# Nanobody design review: a glyoxalase superfamily target

The target is a Glyoxalase/Bleomycin resistance protein/Dioxygenase superfamily protein from Actinomycetota.

Target sequence: MRVLGLDHIVLVSADPERLITWYREVLGLEPLRLEEWRRSEVPFASLRVSADTIIDVQRGERSGVNVDHVALVVDTDLDALAAEHGVPGPRDLFGARGIGRGIVLRDPDGTGVELRTYGARAR

Starting nanobody, numbered sequentially along the chain: QLQLVESGGGLVQAGGSMRLSCAASRNRNYYLEGWHRQAPGKQRELVAKILFGGTYYADSVKGRFTISRDNTKNTVYLQMNSLKVEDTAVYYCAAVDQSIFKYYWGQGTQVTVSS

All structures here are computer models, and all binding effects are predicted from them rather than measured.

## L51S/S99F

Binder Leu51 in CDR2 rests against target Gln58, and binder Ser99 in CDR3 against target Asp92. Changing them to serine and phenylalanine ranks worse than the starting design, which remains the baseline. The candidate cannot be placed reliably on the target, and neither mutation can be blamed alone.

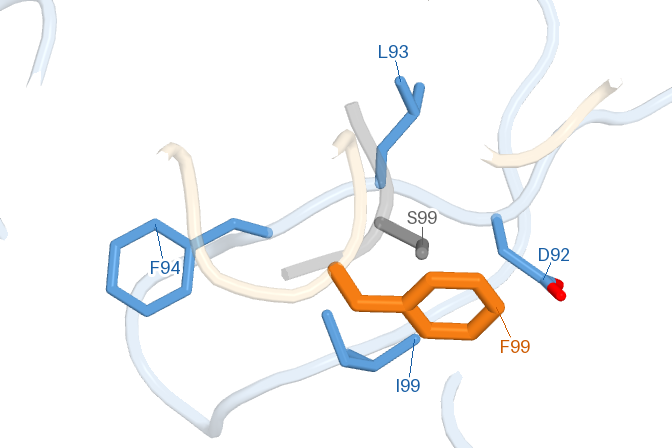
S99F is shown with target Asp92, Leu93, Phe94 and Ile99, the old side chain in gray, the new in orange and the target's residues in blue. Each close-up shows one of several predicted models, with close polar atoms joined by dashes; the discussion ignores those that don't recur across predictions.

## R28I/V96L

Binder Arg28 in CDR1 grazes target Gly89 and Arg91, while binder Val96 in CDR3 sits against target Pro43. With isoleucine and leucine in their places, predicted affinity falls sharply. No dependable pose emerges. Leucine may crowd the proline, but its effect is not isolated.

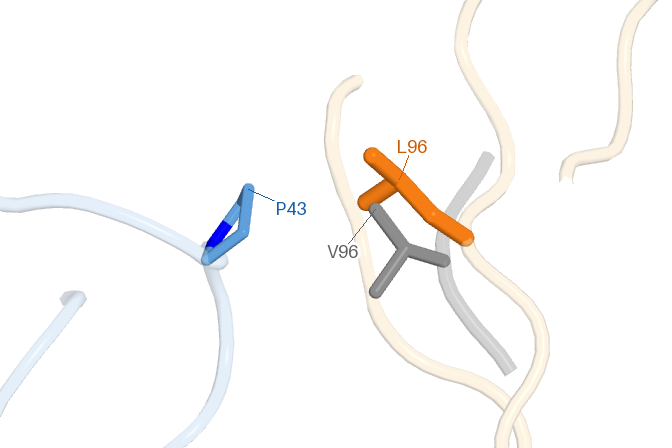
V96L appears beside target Pro43.

## K102R

Binder Lys102 in CDR3 only just reaches target Glu41. The arginine candidate ranks higher and becomes the baseline. Arg102 forms a salt bridge with target Glu41 and lies against Val42. Its longer reach and broad guanidinium group probably suit this loop well enough to offset the positive charge of nearby target Arg33.

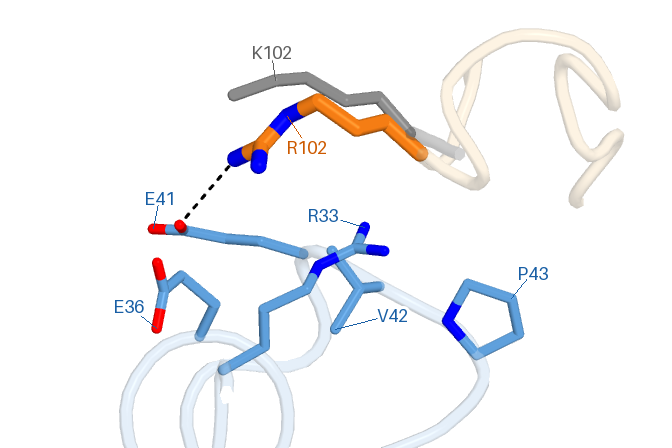
K102R is drawn with target Arg33, Glu36, Glu41, Val42 and Pro43.

## Y56S

Binder Tyr56 in CDR2 covers target Arg59 and Gly60. Serine here ranks far below the baseline, and the modelled placement becomes uncertain. The likely cause is loss of the ring, whose flat face suits an arginine side chain and the exposed backbone of a glycine.

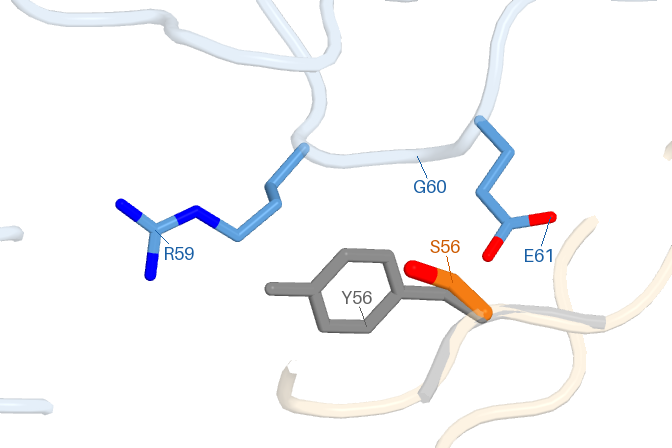
Y56S is overlaid on the earlier design's pose, with target Arg59, Gly60 and Glu61.

## Y56D/R102K

Aspartate replaces binder Tyr56 over target Arg59 and Gly60, and lysine returns in place of binder Arg102, the partner of target Glu41 and Val42. The pair is inferior by the score and yields no trustworthy pose. Both mutations could contribute, since one removes the ring and the other undoes a gain.

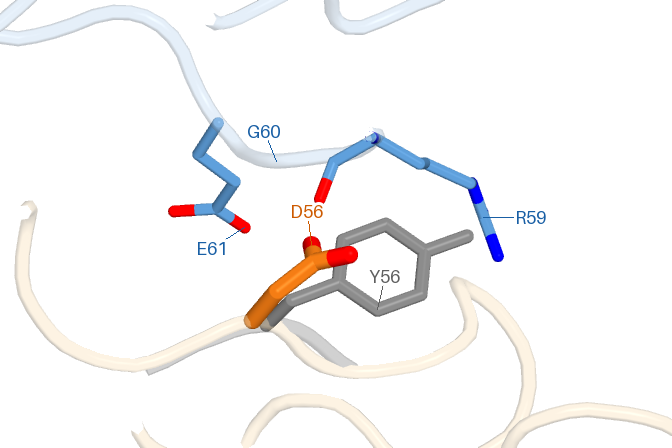
Y56D is shown near target Arg59, Gly60 and Glu61.

## Q98M

Binder Gln98 in CDR3 hydrogen-bonds to target Arg91, touches Leu93 and pairs backbones with Phe94. Methionine leaves predicted affinity about the same and is not kept. It preserves the Leu93 contact and backbone pairing without the bond to Arg91, suggesting that this side-chain bond is dispensable.

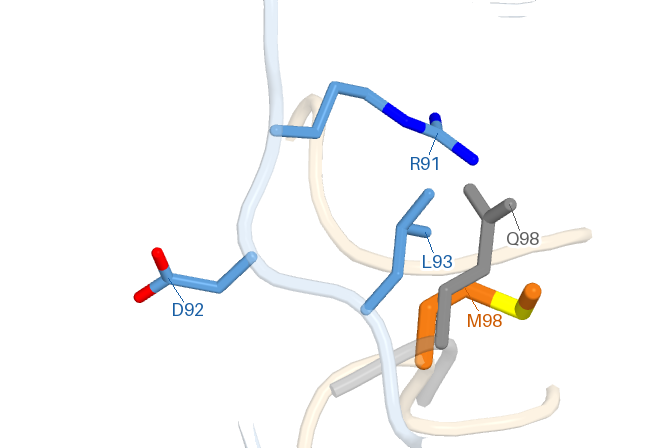
Q98M appears with target Arg91, Asp92 and Leu93.

## F101A

Binder Phe101 in CDR3 lies against target Pro43, Phe44 and Phe94, its backbone hydrogen-bonded to target Arg33. With alanine, predicted affinity rises, and this candidate becomes the baseline. Ala101 gives up Pro43 but retains the other contacts. Binder Ile100 now meets target Ile99, and binder Lys49 bonds to target Gln58. A smaller side chain may let CDR3 settle more comfortably against the target's aromatic patch.

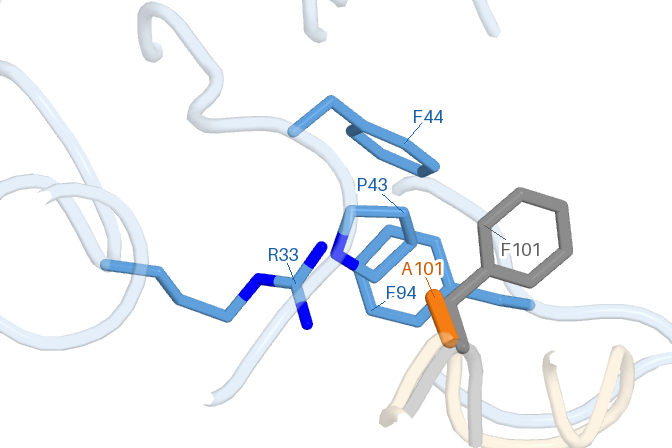
F101A is drawn with target Arg33, Pro43, Phe44 and Phe94.

## E33R

Binder Glu33 in CDR1 makes glancing contact with target Pro43. Reversing its charge with arginine ranks lower. The new side chain merely brushes target Gln58, so the contacts do not explain the decline.

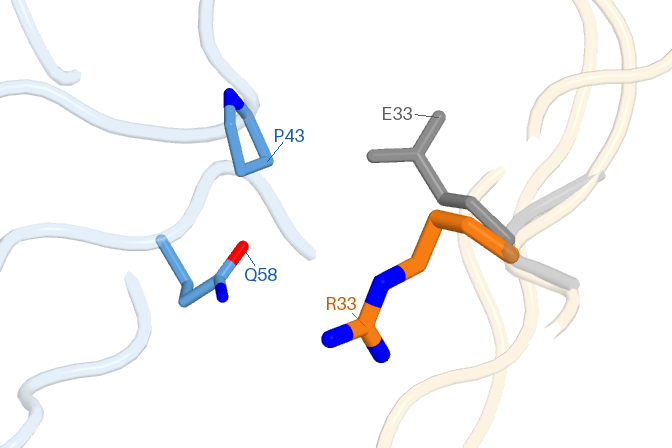
The binder's E33R appears with target Pro43 and Gln58.

## R28D/I100R

Binder Arg28 bonds to the backbone of target Gly89, close to the similarly charged Arg91, and binder Ile100 touches target Ile99. With aspartate and arginine respectively, the candidate ranks about level, and the baseline stands. Asp28 has no lasting contact, while Arg100 bonds through its backbone to target Arg33. New hydrogen bonds from binder Asn29 and Ser99 to the backbone of target Asp92 may offset the losses.

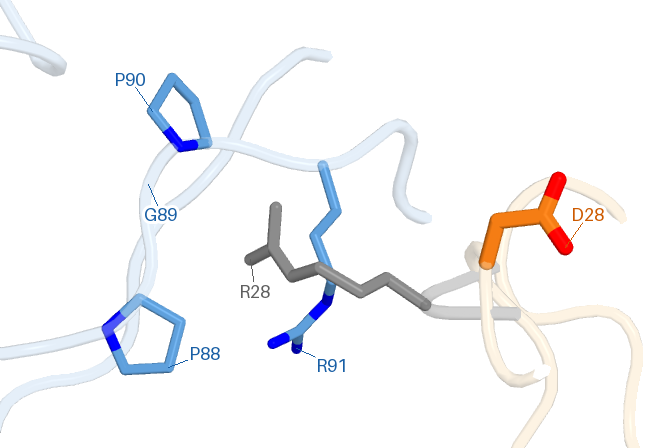
R28D is shown with target Pro88, Gly89, Pro90 and Arg91.

## L51G

In this baseline, binder Leu51 leans on target Val12. Glycine ranks about the same and is not adopted. The Val12 contact disappears, as does the bond from binder Lys49 to target Gln58, so both seem to contribute little here.

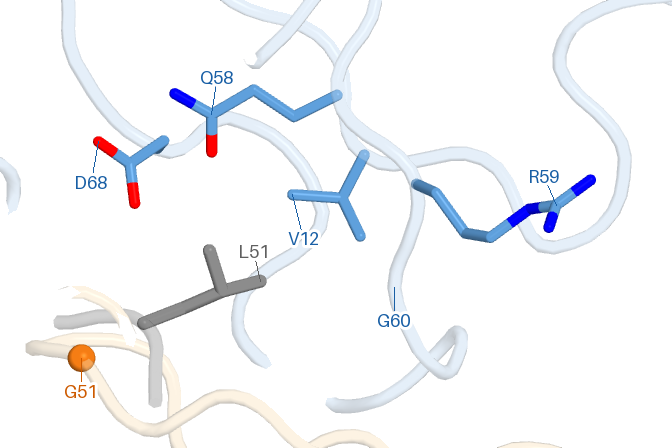
L51G appears with target Val12, Gln58, Arg59, Gly60 and Asp68.

## A101G

Binder Ala101 touches target Phe44 and Phe94. When glycine replaces it, predicted affinity is lower. The backbone bond to target Arg33 survives, but contact with both rings is lost. The methyl group probably supplies useful hydrophobic packing, and glycine may also loosen the loop.

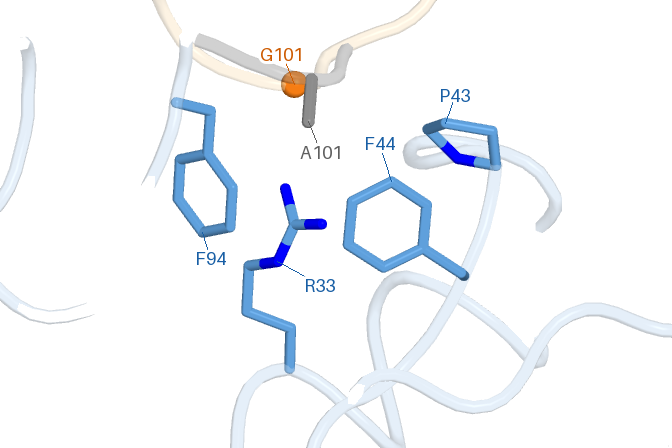
A101G is drawn with target Arg33, Pro43, Phe44 and Phe94.

## R28Q

Neutral glutamine replaces binder Arg28, which bonds to the backbone of target Gly89 near Arg91. The ranking is essentially unchanged, and the baseline keeps arginine. Gln28 has no persistent contact, while binder Asn29 bonds to target Asp92 and binder Phe52 engages target Asp68. As with aspartate, reduced repulsion and new contacts may balance the lost bond.

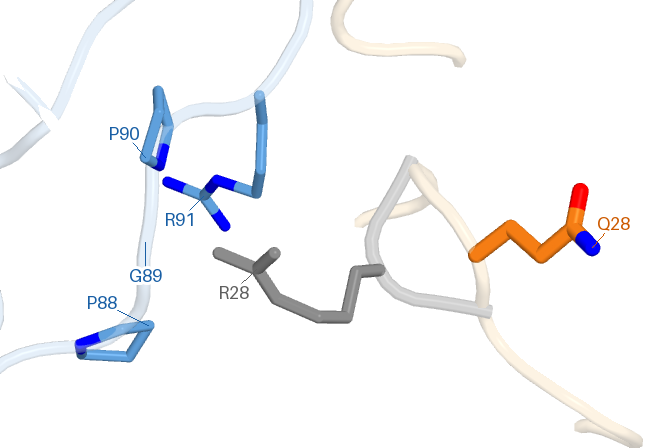
R28Q is shown with target Pro88, Gly89, Pro90 and Arg91.

## L51I/Q98L

Binder Leu51, against target Val12, becomes isoleucine, and binder Gln98, against target Leu93 and backbone-paired with Phe94, becomes leucine. This candidate is superior by the score and takes over as the baseline. Ile51 reaches both Val12 and Gln58 on the target, while Leu98 keeps only the backbone pairing. Isoleucine's branching may fit these strands better, but neither mutation is tested alone.

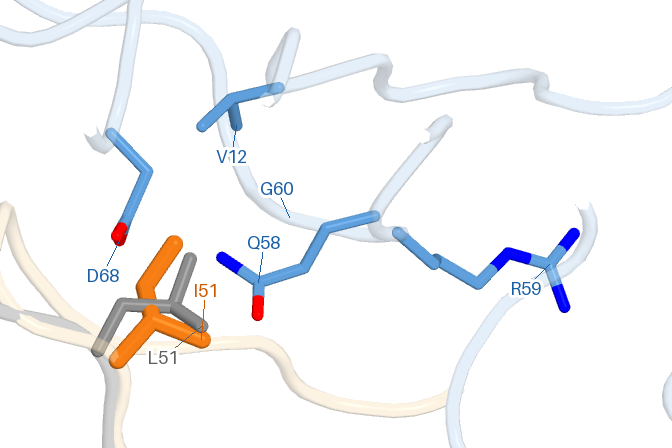
L51I appears with target Val12, Gln58, Arg59, Gly60 and Asp68.

## Y56N/Y103L

Binder Tyr56 covers target Arg59 and Gly60 and hydrogen-bonds to the arginine. Binder Tyr103 in CDR3 spans target Ser40 through Pro43, pairing backbones with Glu41. Substituting asparagine and leucine ranks far worse. Asn56 keeps Gly60 and bonds to the backbone of target Glu61 but loses Arg59. Leu103 loses only Ser40. Both smaller side chains probably cover the target less well. Y56S makes position 56 a plausible cause, though the share of position 103 is unknown.

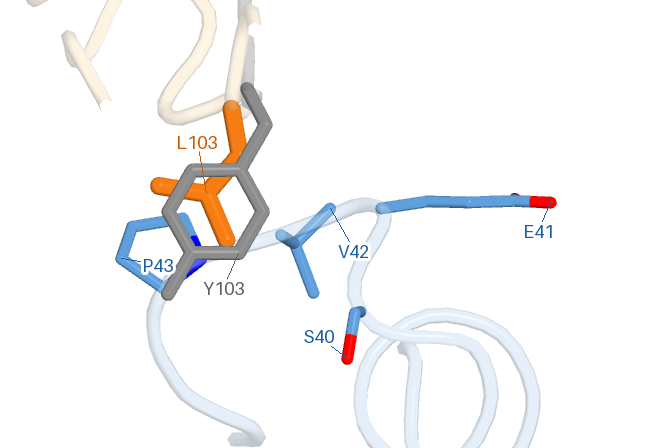
Y103L is drawn with target Ser40, Glu41, Val42 and Pro43.

## A101L

Leucine replaces binder Ala101 beside target Phe44 and Phe94. Predicted affinity falls. Leu101 regains target Pro43, but binder Ser99 loses its backbone pairing with target Phe94 and its contact with target Ile99. Bulk here seems to displace the neighboring loop, consistent with alanine also outranking phenylalanine.

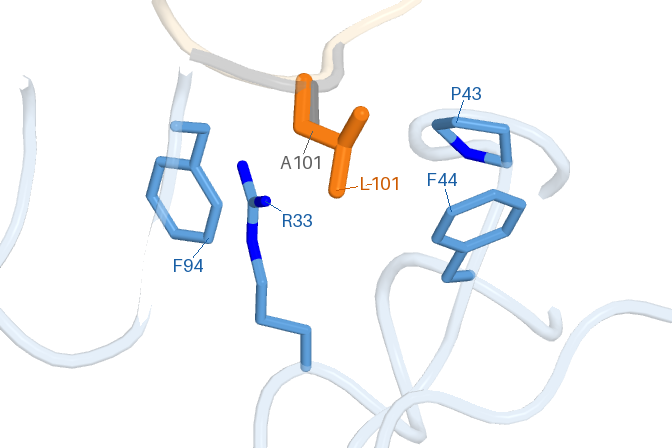
A101L is shown with target Arg33, Pro43, Phe44 and Phe94.

## S99I

Binder Ser99 touches target Asp92 and Ile99 and pairs backbones with Phe94. The isoleucine candidate ranks lower. Its contacts are the same and leave the result unexplained, although a bulky nonpolar group may be poorly suited beside the aspartate.

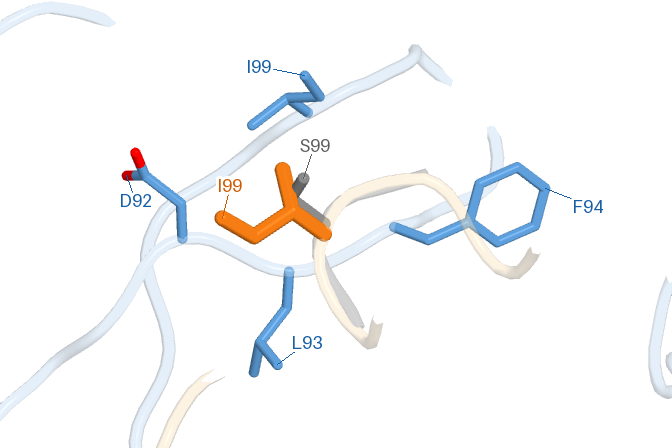
The binder's S99I appears with target Asp92, Leu93, Phe94 and Ile99.

## L51I/Q98L/F101A/K102R

The best design carries these four mutations. It ranks far higher than the start, and its interface is predicted with confidence.

Final sequence: QLQLVESGGGLVQAGGSMRLSCAASRNRNYYLEGWHRQAPGKQRELVAKIIFGGTYYADSVKGRFTISRDNTKNTVYLQMNSLKVEDTAVYYCAAVDLSIARYYWGQGTQVTVSS

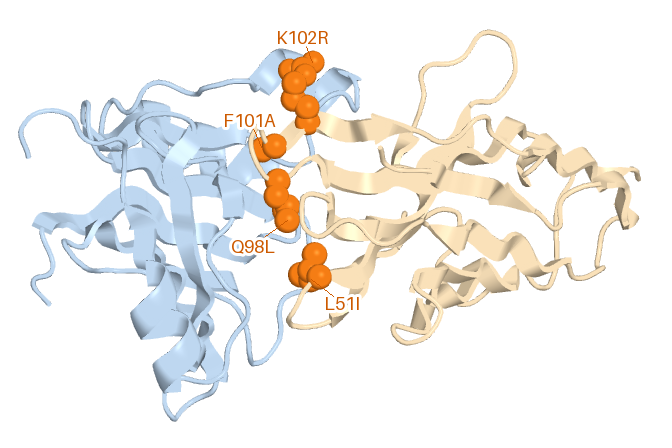
The whole final complex shows the target in pale blue, the binder in pale orange and the side chains changed from the start as orange spheres.

The predictions favor a CDR3 that pairs backbones with target Phe94 through binder positions 98 and 99, and with target Glu41 through position 103. Binder position 98 accepts glutamine, methionine or, alongside Ile51, leucine, whereas serine is preferred at 99. At 101, alanine appears large enough to touch target Phe44 and Phe94 without crowding. Arginine is favored at 102, where it forms salt bridges with target Glu36 and Glu41 in the final model. Binder Val96 and Tyr103 are worth retaining against target Pro43, though both are changed only in double mutants.

In CDR2, the predictions favor tyrosine at 56 over target Arg59 and Gly60, with isoleucine a reasonable choice at 51. Binder Lys49 and Phe52 add contacts, and framework Lys62 forms a salt bridge with target Glu61, but their importance is untested. Binder position 28 appears not to need its charge. The binder changes to avoid, by these predictions, are small polar residues at 56, glycine or bulk at 101, large hydrophobic residues at 99 and arginine at 33.